User: The target is the UPF0260 protein HWE27_07515 from Pseudomonadota: MPKQPFWKTTPLEAMTDEQWESLCDGCGKCCVYKIEDEDGELYQTDVCCQYFNADTCQCSDYENRLTLVPDCIQVTPKGAKEYEWLPNTCAYKLLAHGRDLPSWHPLVSGDPQSVHNENRSARNKVISEKRAGDLEDHVIAILIPDDPDSDPLSDFEADINPDNPSNQASKNSKK

The starting minibinder is: MVEYLARQIRAIKRELREVQQDPSMSAETKFLYAERLIYLMRARRAAMEAEGVEDPWPRRRRQ

Backbone model:
């Protein structure tokens, strides 16, 4: 019998640990900070966790991340549905909301690099929290939750921002 | 001034959402709207300090 892909037939709560871990597309966007204001509105920043490697999109100490980083989470089936700040393209969030995986997902494409080659990762788009200063100065977008076409970090062009049109002039010119 | 800037922030947030959802808008345009939002947020924070208004919600970071 031909088998459908496990993510189409297996409830999230019933997945094996191996199946669950394989859903991560390696985009790295969950290691990039968001800000939540008093009204619950979410803002995307271009600032990443100090343990995030922006070239590889991998955590440098994945085993200890939950101890080292108070804001870090392990995504559960419940969290995949409830956490609005998860990237809209996150496989866990997509599946929790009854959506399919995109064509560039490694499980679909067969290529673990397709997330990067299709410009759907945080690779080379972010500044470490150790250098960024206040997160509020690094807002690049408002997060529009549960809209798979809204992917502001992936769409962000970091070379526009590193020396934004007024960055050095505005900070220096007024003294 | 705090109330005025809060209204301006609400207006720019509405505009930024529209720009973010418009496929004809360039990355540069989206970034310019985000910069306007940052400017207003910074100005509101400064006005709150000057007027002695306490920020009721320190911005909560998420990962």
């Amino acid at each position: 019998m031909p088998k459908q892909p496990f993510w189409k037939t297996t409830p999230l709560e019933a997945m094996t640990d191996e199946q669950w871990e394989s859903l991560c597309d390696g985009c790295g966007k969950c290691c990039v900070y968001k800000i939540e204001d008093e009204d619950g509105e979410l803002y995307q920043t271009d600032v990443c966790c100090q343990y995030f490697n922006a070239d590889t999109c991998q955590c440098s100490d994945y085993e200890n991340r939950l101890t080292l980083v108070p804001d870090c989470i392990q995504v559960t089936p419940k969290g995949a549905k409830e956490y609005e700040w998860l990237p809209n393209t996150c496989a866990y969030k997509l599946l929790a909301h009854g959506r399919d995986l995109p064509s560039w997902h490694p499980l679909v494409s067969g290529d673990p690099q397709s997330v990067h080659n299709e410009n759907r990762s945080a690779r080379n788009k972010v500044i470490s929290e150790k250098r960024a200063g206040d997160l509020e100065d690094h807002v690049i977008a408002i997060l529009i939750p549960d809209d798979p076409d809204s992917d502001p970090l992936s769409d962000f062009e970091a070379d526009i921002n590193p020396d934004n049109p007024s960055n050095q002039a505005s900070k220096n010119s007024k003294k | 001034m705090v109330e005025y800037l809060a209204r301006q922030i609400r207006a720019i947030k509405r505009e930024l959402r529209e720009v973010q959802q418009d496929p004809s808008m360039s990355a540069e345009t989206k970034f310019l709207y985000a910069e306007r939002l940052i400017y207003l947020m910074r100005a509101r924070r400064a006005a709150m300090e000057a007027e002695g208004v306490e920020d009721p919600w320190p911005r909560r970071r998420r990962q």

Where do they meet?

Reply: The binder's first helix lies against target E41, Y43 and A141 to I144. Its second helix meets E136 to I140 and F156 to N161, and its C-terminal strand pairs with target K34 and E36. The site mixes acidic side chains with hydrophobic patches. All structures here, and all verdicts on whether binding rises, falls or holds, come from computation rather than measurement.

User: Binder K13 forms salt bridges with target D37 and E41, hydrogen-bonds to Y43 and lies against I142, while binder A27 touches E157. Is K13L+A27I a stronger binder than the starting design?

Reply: No, it is predicted to be equivalent, so the start remains the incumbent. L13 loses the polar bonds but still rests on target E41 and Y43, and I27 meets D155. The charge at 13 may be dispensable, unless I27 compensates.

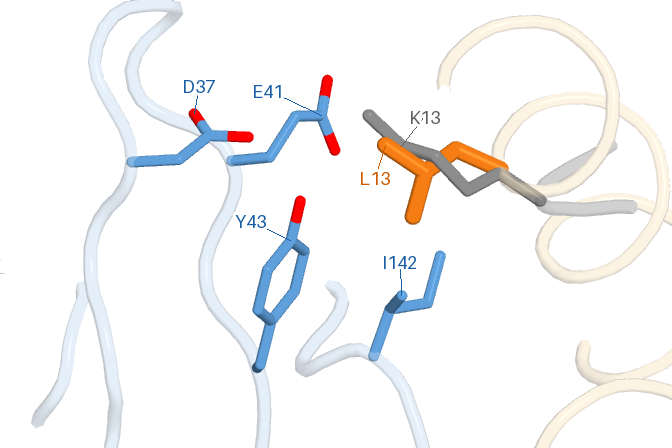
K13L beside target D37, E41, Y43 and I142, with the old side chain gray, the new one orange and target residues blue. In every panel, a dashed line is a polar contact in that particular model; some don't hold up in repeat predictions, and the text doesn't count them.

User: After K13S alone, at that same lysine, how well does this binder bind?

Reply: Far less well, by prediction. Serine keeps only the hydrogen bond to target Y43, and the pose shifts. Since the leucine mutant holds up, lost bulk probably matters more than lost charge.

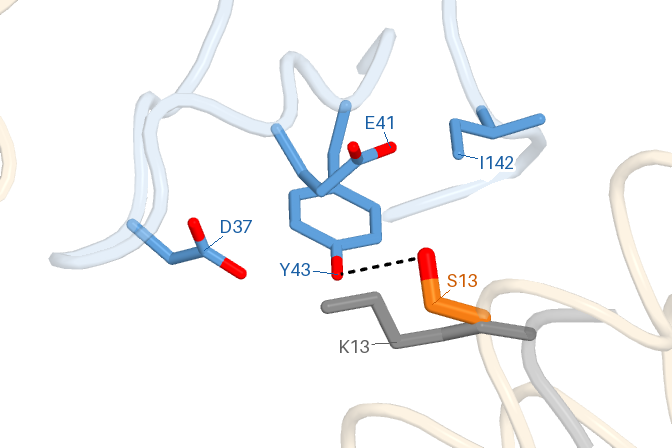
K13S with target D37, E41, Y43 and I142.

User: Binder E35, in the second helix, has no steady target contact. What happens to binding with E35Y?

Reply: Predicted binding stays level. The tyrosine finds no lasting partner either, which probably explains the indifference.

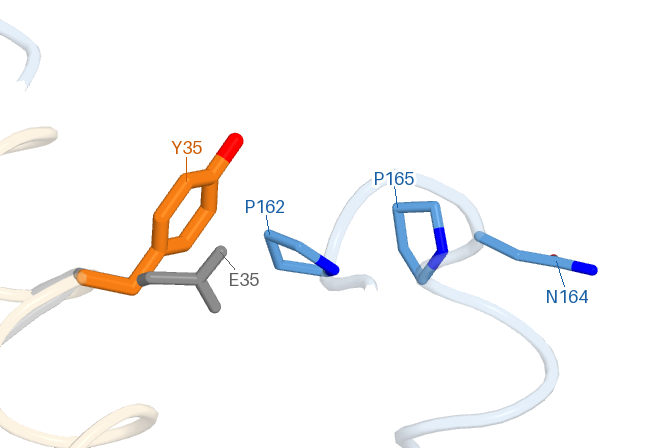
E35Y with target P162, N164 and P165.

User: Binder L37 sits on target Y43, as K13 does, and binder R59 grazes I35 and E36. True or false: K13Y+L37R+R59K would boost affinity.

Reply: False; predicted affinity falls sharply. No reliable pose emerges, so there are no new contacts to read. A ring and a long charged side chain might crowd target Y43, but that is conjecture.

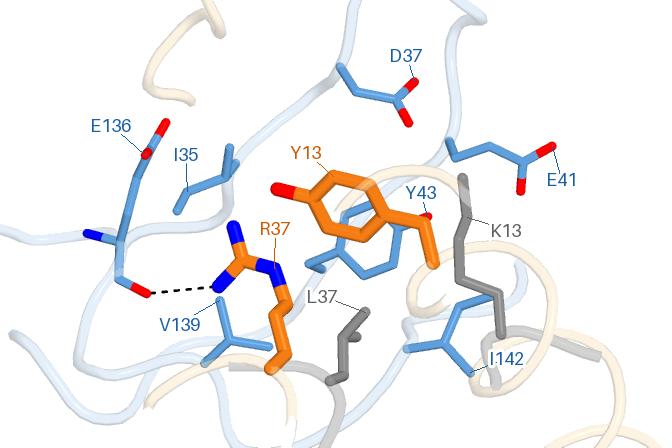
K13Y+L37R with target I35, D37, E41, Y43, E136, V139 and I142.

User: Binder I38 contacts target D137 and V139. In the tail, R61 pairs with target D71 and E129, and Q63 nestles against C31, Y33 and D71. Is I38T+R61Q+Q63E stronger than the incumbent?

Reply: No, it is predicted to be weaker. T38 loses target V139, Q61 and E63 barely reach the target, and binder R60 and R62 lose their strand pairing. Making the tail more negative near target D71 plausibly loosens it, though the polar threonine may share the blame.

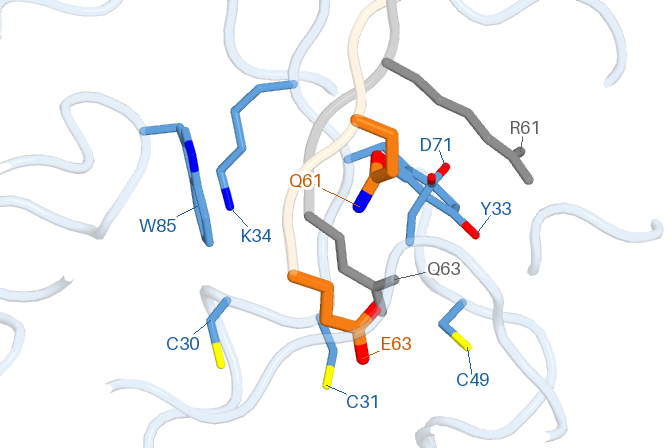
R61Q+Q63E with target C30, C31, Y33, K34, C49, D71 and W85.

User: Binder R59 only brushes target I35 and E36. After R59K by itself, how well does the binder bind?

Reply: About as well as before, in the model. K59 keeps the charge and leans on target D37. That points to K13Y, L37R or both as the cause of the earlier lost pose.

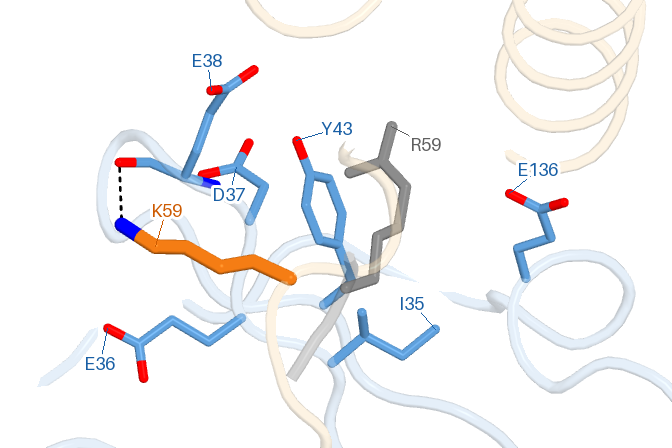
R59K with target I35, E36, D37, E38, Y43 and E136.

User: Binder R17 forms a salt bridge with target E41, R36 has no stable contact, and I38 lies on D137 and V139. What happens with R17K+R36E+I38V?

Reply: Predicted binding improves, and this mutant becomes the incumbent. K17 keeps the salt bridge and adds packing on target I142. V38 retains both partners, and binder E36 stays unengaged. The added packing may help, but no substitution can be credited alone.

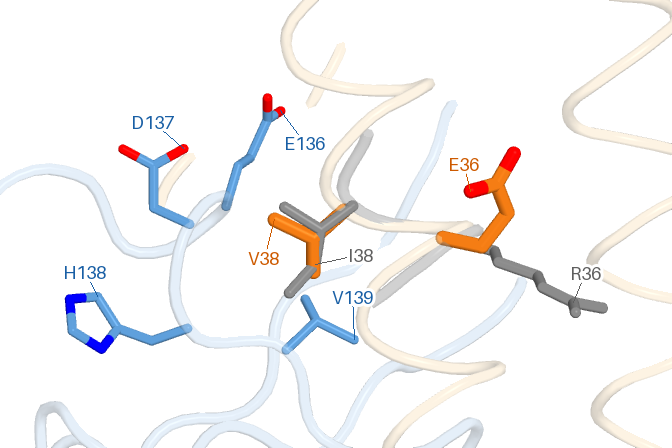
I38V+R36E with target E136, D137, H138 and V139.

User: Binder E28 rests against target I160. True or false: E28D would raise affinity.

Reply: False; computed affinity stays level, and the incumbent stands. The shorter aspartate loses I160, while binder K30 gains a salt bridge with target D155, perhaps an even trade.

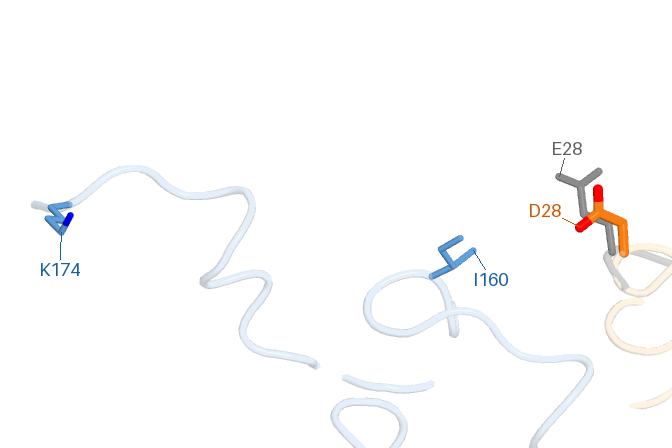
E28D with target I160 and K174.

User: Binder Q20 touches target A141 and I142 and hydrogen-bonds to the I142 backbone. Is Q20L stronger than the incumbent?

Reply: No, it is predicted to be weaker. Leucine touches both residues but cannot make the hydrogen bond, which probably leaves a backbone polar group unsatisfied.

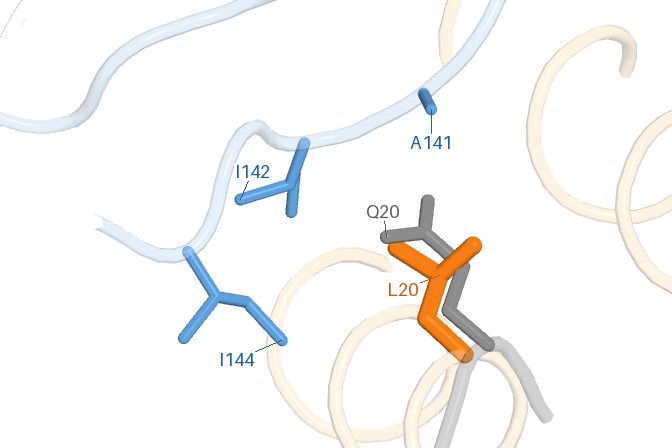
Q20L with target A141, I142 and I144.

User: Binder A6 has no steady contact, K17 meets target E41 and I142, and V38 meets D137 and V139. After A6S+K17R+V38I, how well does it bind?

Reply: Less well, by prediction. R17 keeps the salt bridge but loses target I142, I38 has the same partners as valine, and S6 engages nothing. This reversal suggests that K17, V38 or both contribute to the earlier gain, although A6S clouds the comparison.

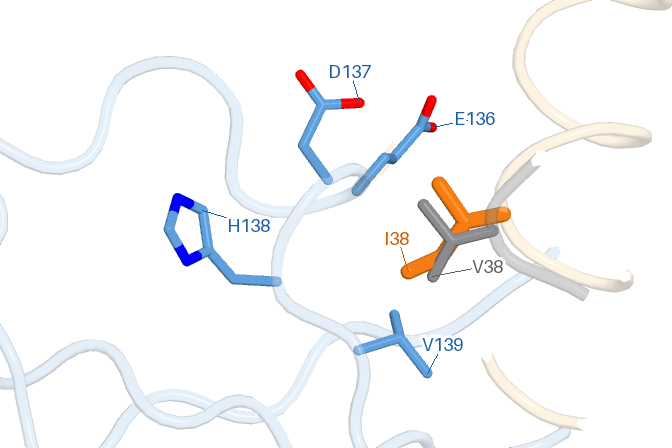
V38I with target E136, D137, H138 and V139.

User: Binder L16 lies on target I142, and in the incumbent R61 only skims K34. What happens with L16H+R61K?

Reply: Modelled binding deteriorates. K61 forms salt bridges with target D71 and E129, and H16 touches A141 and I142, but binder K13 loses its bridge to E41. A polar histidine on that hydrophobic patch may cost more than the tail gains, though neither substitution is tested alone.

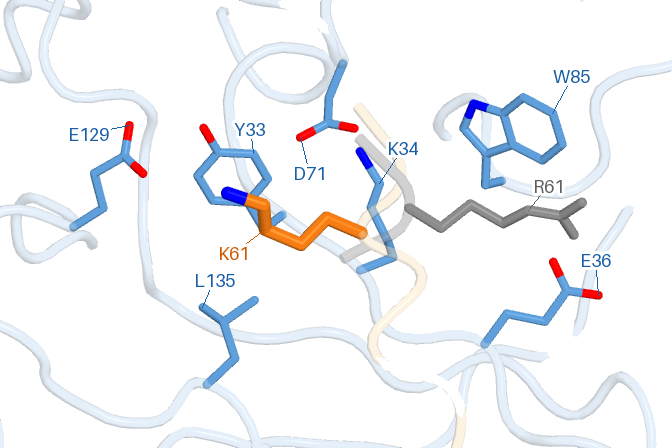
R61K with target Y33, K34, E36, D71, W85, E129 and L135.

User: Binder R42 pairs with target D137, and R60 hardly reaches K34 and I35. True or false: R42Y+R60W would boost affinity.

Reply: False; predicted affinity stays level. Y42 hydrogen-bonds to target D137, and W60 spreads over I35, D37, Y43 and E136. However, the pose shifts and binder K13 loses several interactions, so gains and losses may cancel.

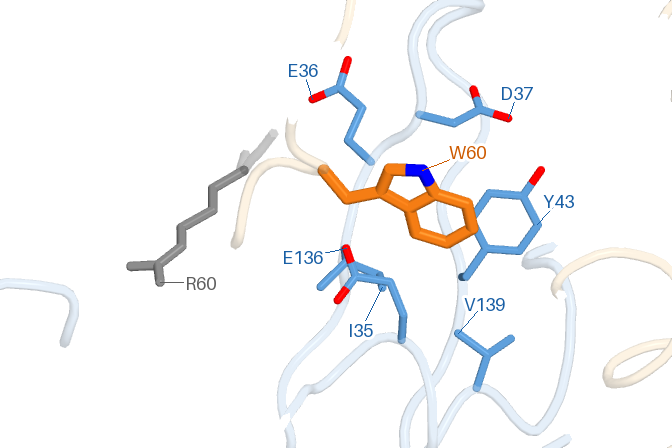
R60W, with the old binder laid onto the new pose, beside target I35, E36, D37, Y43, E136 and V139.

User: Binder M41 now rests on target V139, and R42 has its salt bridge to D137. Is M41H+R42K stronger than the incumbent?

Reply: Yes, it is predicted to be stronger and becomes the incumbent. H41 lies against target Y43 and hydrogen-bonds to it, while binder K13 gives up its own bond there. K42 preserves the salt bridge. Histidine may suit the tyrosine's ring and hydroxyl, but its share cannot be separated from the lysine's.

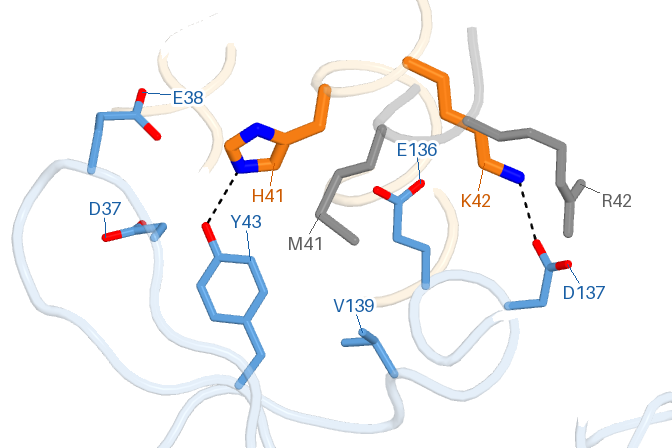
M41H+R42K with target D37, E38, Y43, E136, D137 and V139.

User: Binder Q20 still touches target A141 and bonds to the I142 backbone. After Q20F, how well does it bind?

Reply: Less well, in the prediction. The ring covers target A141, I142 and I144, but the hydrogen bond disappears, and binder K13 loses its bridges to D39 and E41. As with leucine, hydrophobic contact seems a poor replacement for that bond.

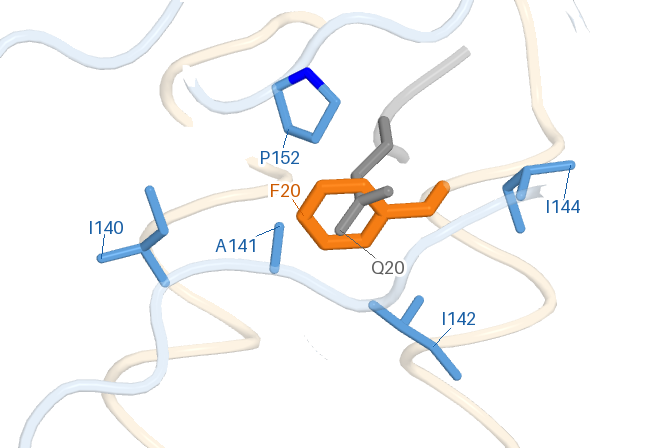
Q20F with target I140, A141, I142, I144 and P152.

User: Binder K13 pairs with target D37, D39 and E41, H41 bonds to Y43, and R59 grazes I35. What happens with K13R+H41Y+R59H?

Reply: Predicted binding stays level, so none is carried forward. R13 bridges to target D37 and D39, Y41 hydrogen-bonds to D37 and Y43, and H59 pairs with the E36 backbone. The replacements at 13 and 41 probably do much the same jobs as their predecessors.

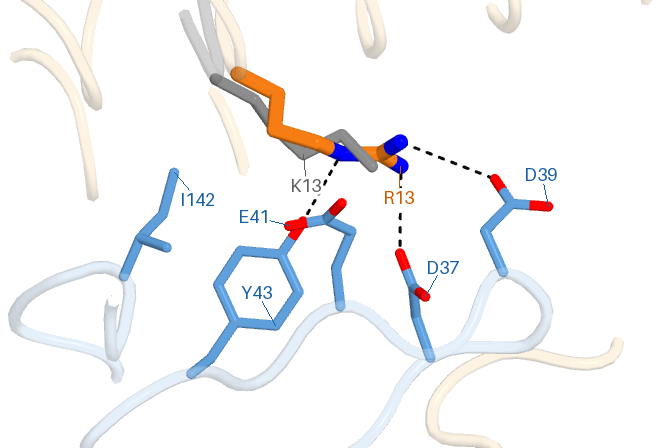
K13R with target D37, D39, E41, Y43 and I142.

User: Binder R62 pairs with the backbone of target K34, forms a salt bridge with E36 and touches W85. True or false: R62Y would boost affinity.

Reply: True, predicted affinity goes up, making this the incumbent. Y62 keeps the backbone pairing, hydrogen-bonds to target E36, and lies against L42 as well as W85. Tyrosine probably fits this partly hydrophobic spot better while still offering the glutamate a partner.

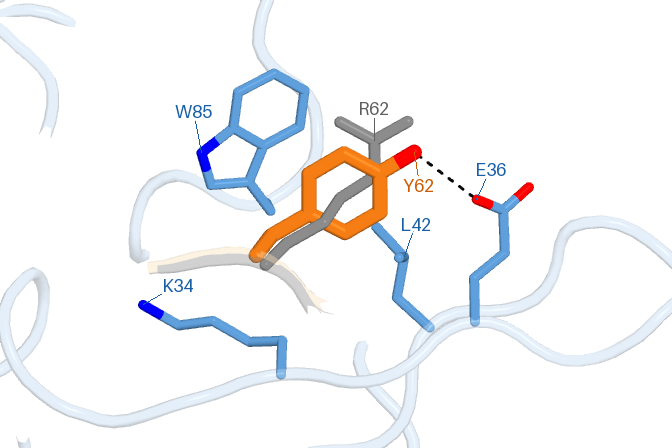
R62Y with target K34, E36, L42 and W85.

User: Which design is best overall?

Reply: That one, which carries R17K+R36E+I38V+M41H+R42K+R62Y. It is predicted to bind far better than the start, with a confidently modelled interface. Its sequence is: MVEYLARQIRAIKRELKEVQQDPSMSAETKFLYAEELVYLHKARRAAMEAEGVEDPWPRRRYQ

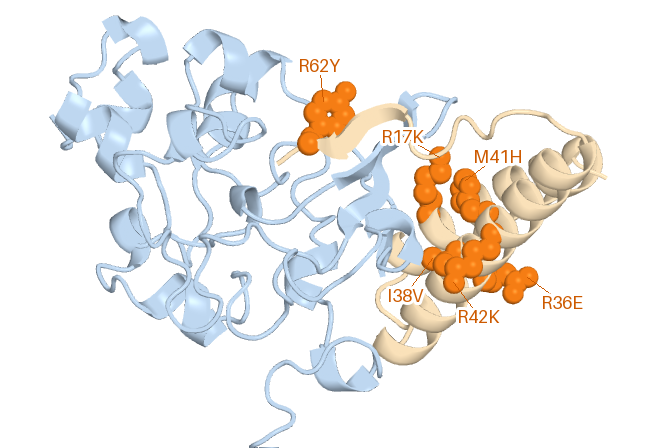
The whole final complex, with the target pale blue, the binder pale orange and side chains that differ from the start as orange spheres.

User: What does this target want from a binder?

Reply: On the binder's first helix, the predictions favor a sizeable side chain at 13, such as lysine reaching target D37, D39 and E41. They also favor leucine at 16 and lysine at 17 against target I142, and glutamine at 20 bonding to its backbone.

On the second helix, the favored design has hydrophobic F31, L37 and V38, a hydrogen-bonding ring at 41 for target Y43, and positive residues at 42 and 45 for D137 and E136. The tail pairs with the target's strand, with R61 at target D71 and tyrosine at 62 against L42 and W85. Binder positions 28, 35 and 59 tolerate the changes tried.

The predictions argue against serine at 13 and hydrophobic replacements at 20. Less certainly, since these come only in combinations, they disfavor K13Y with L37R, histidine at 16, and a more negative tail near target D71.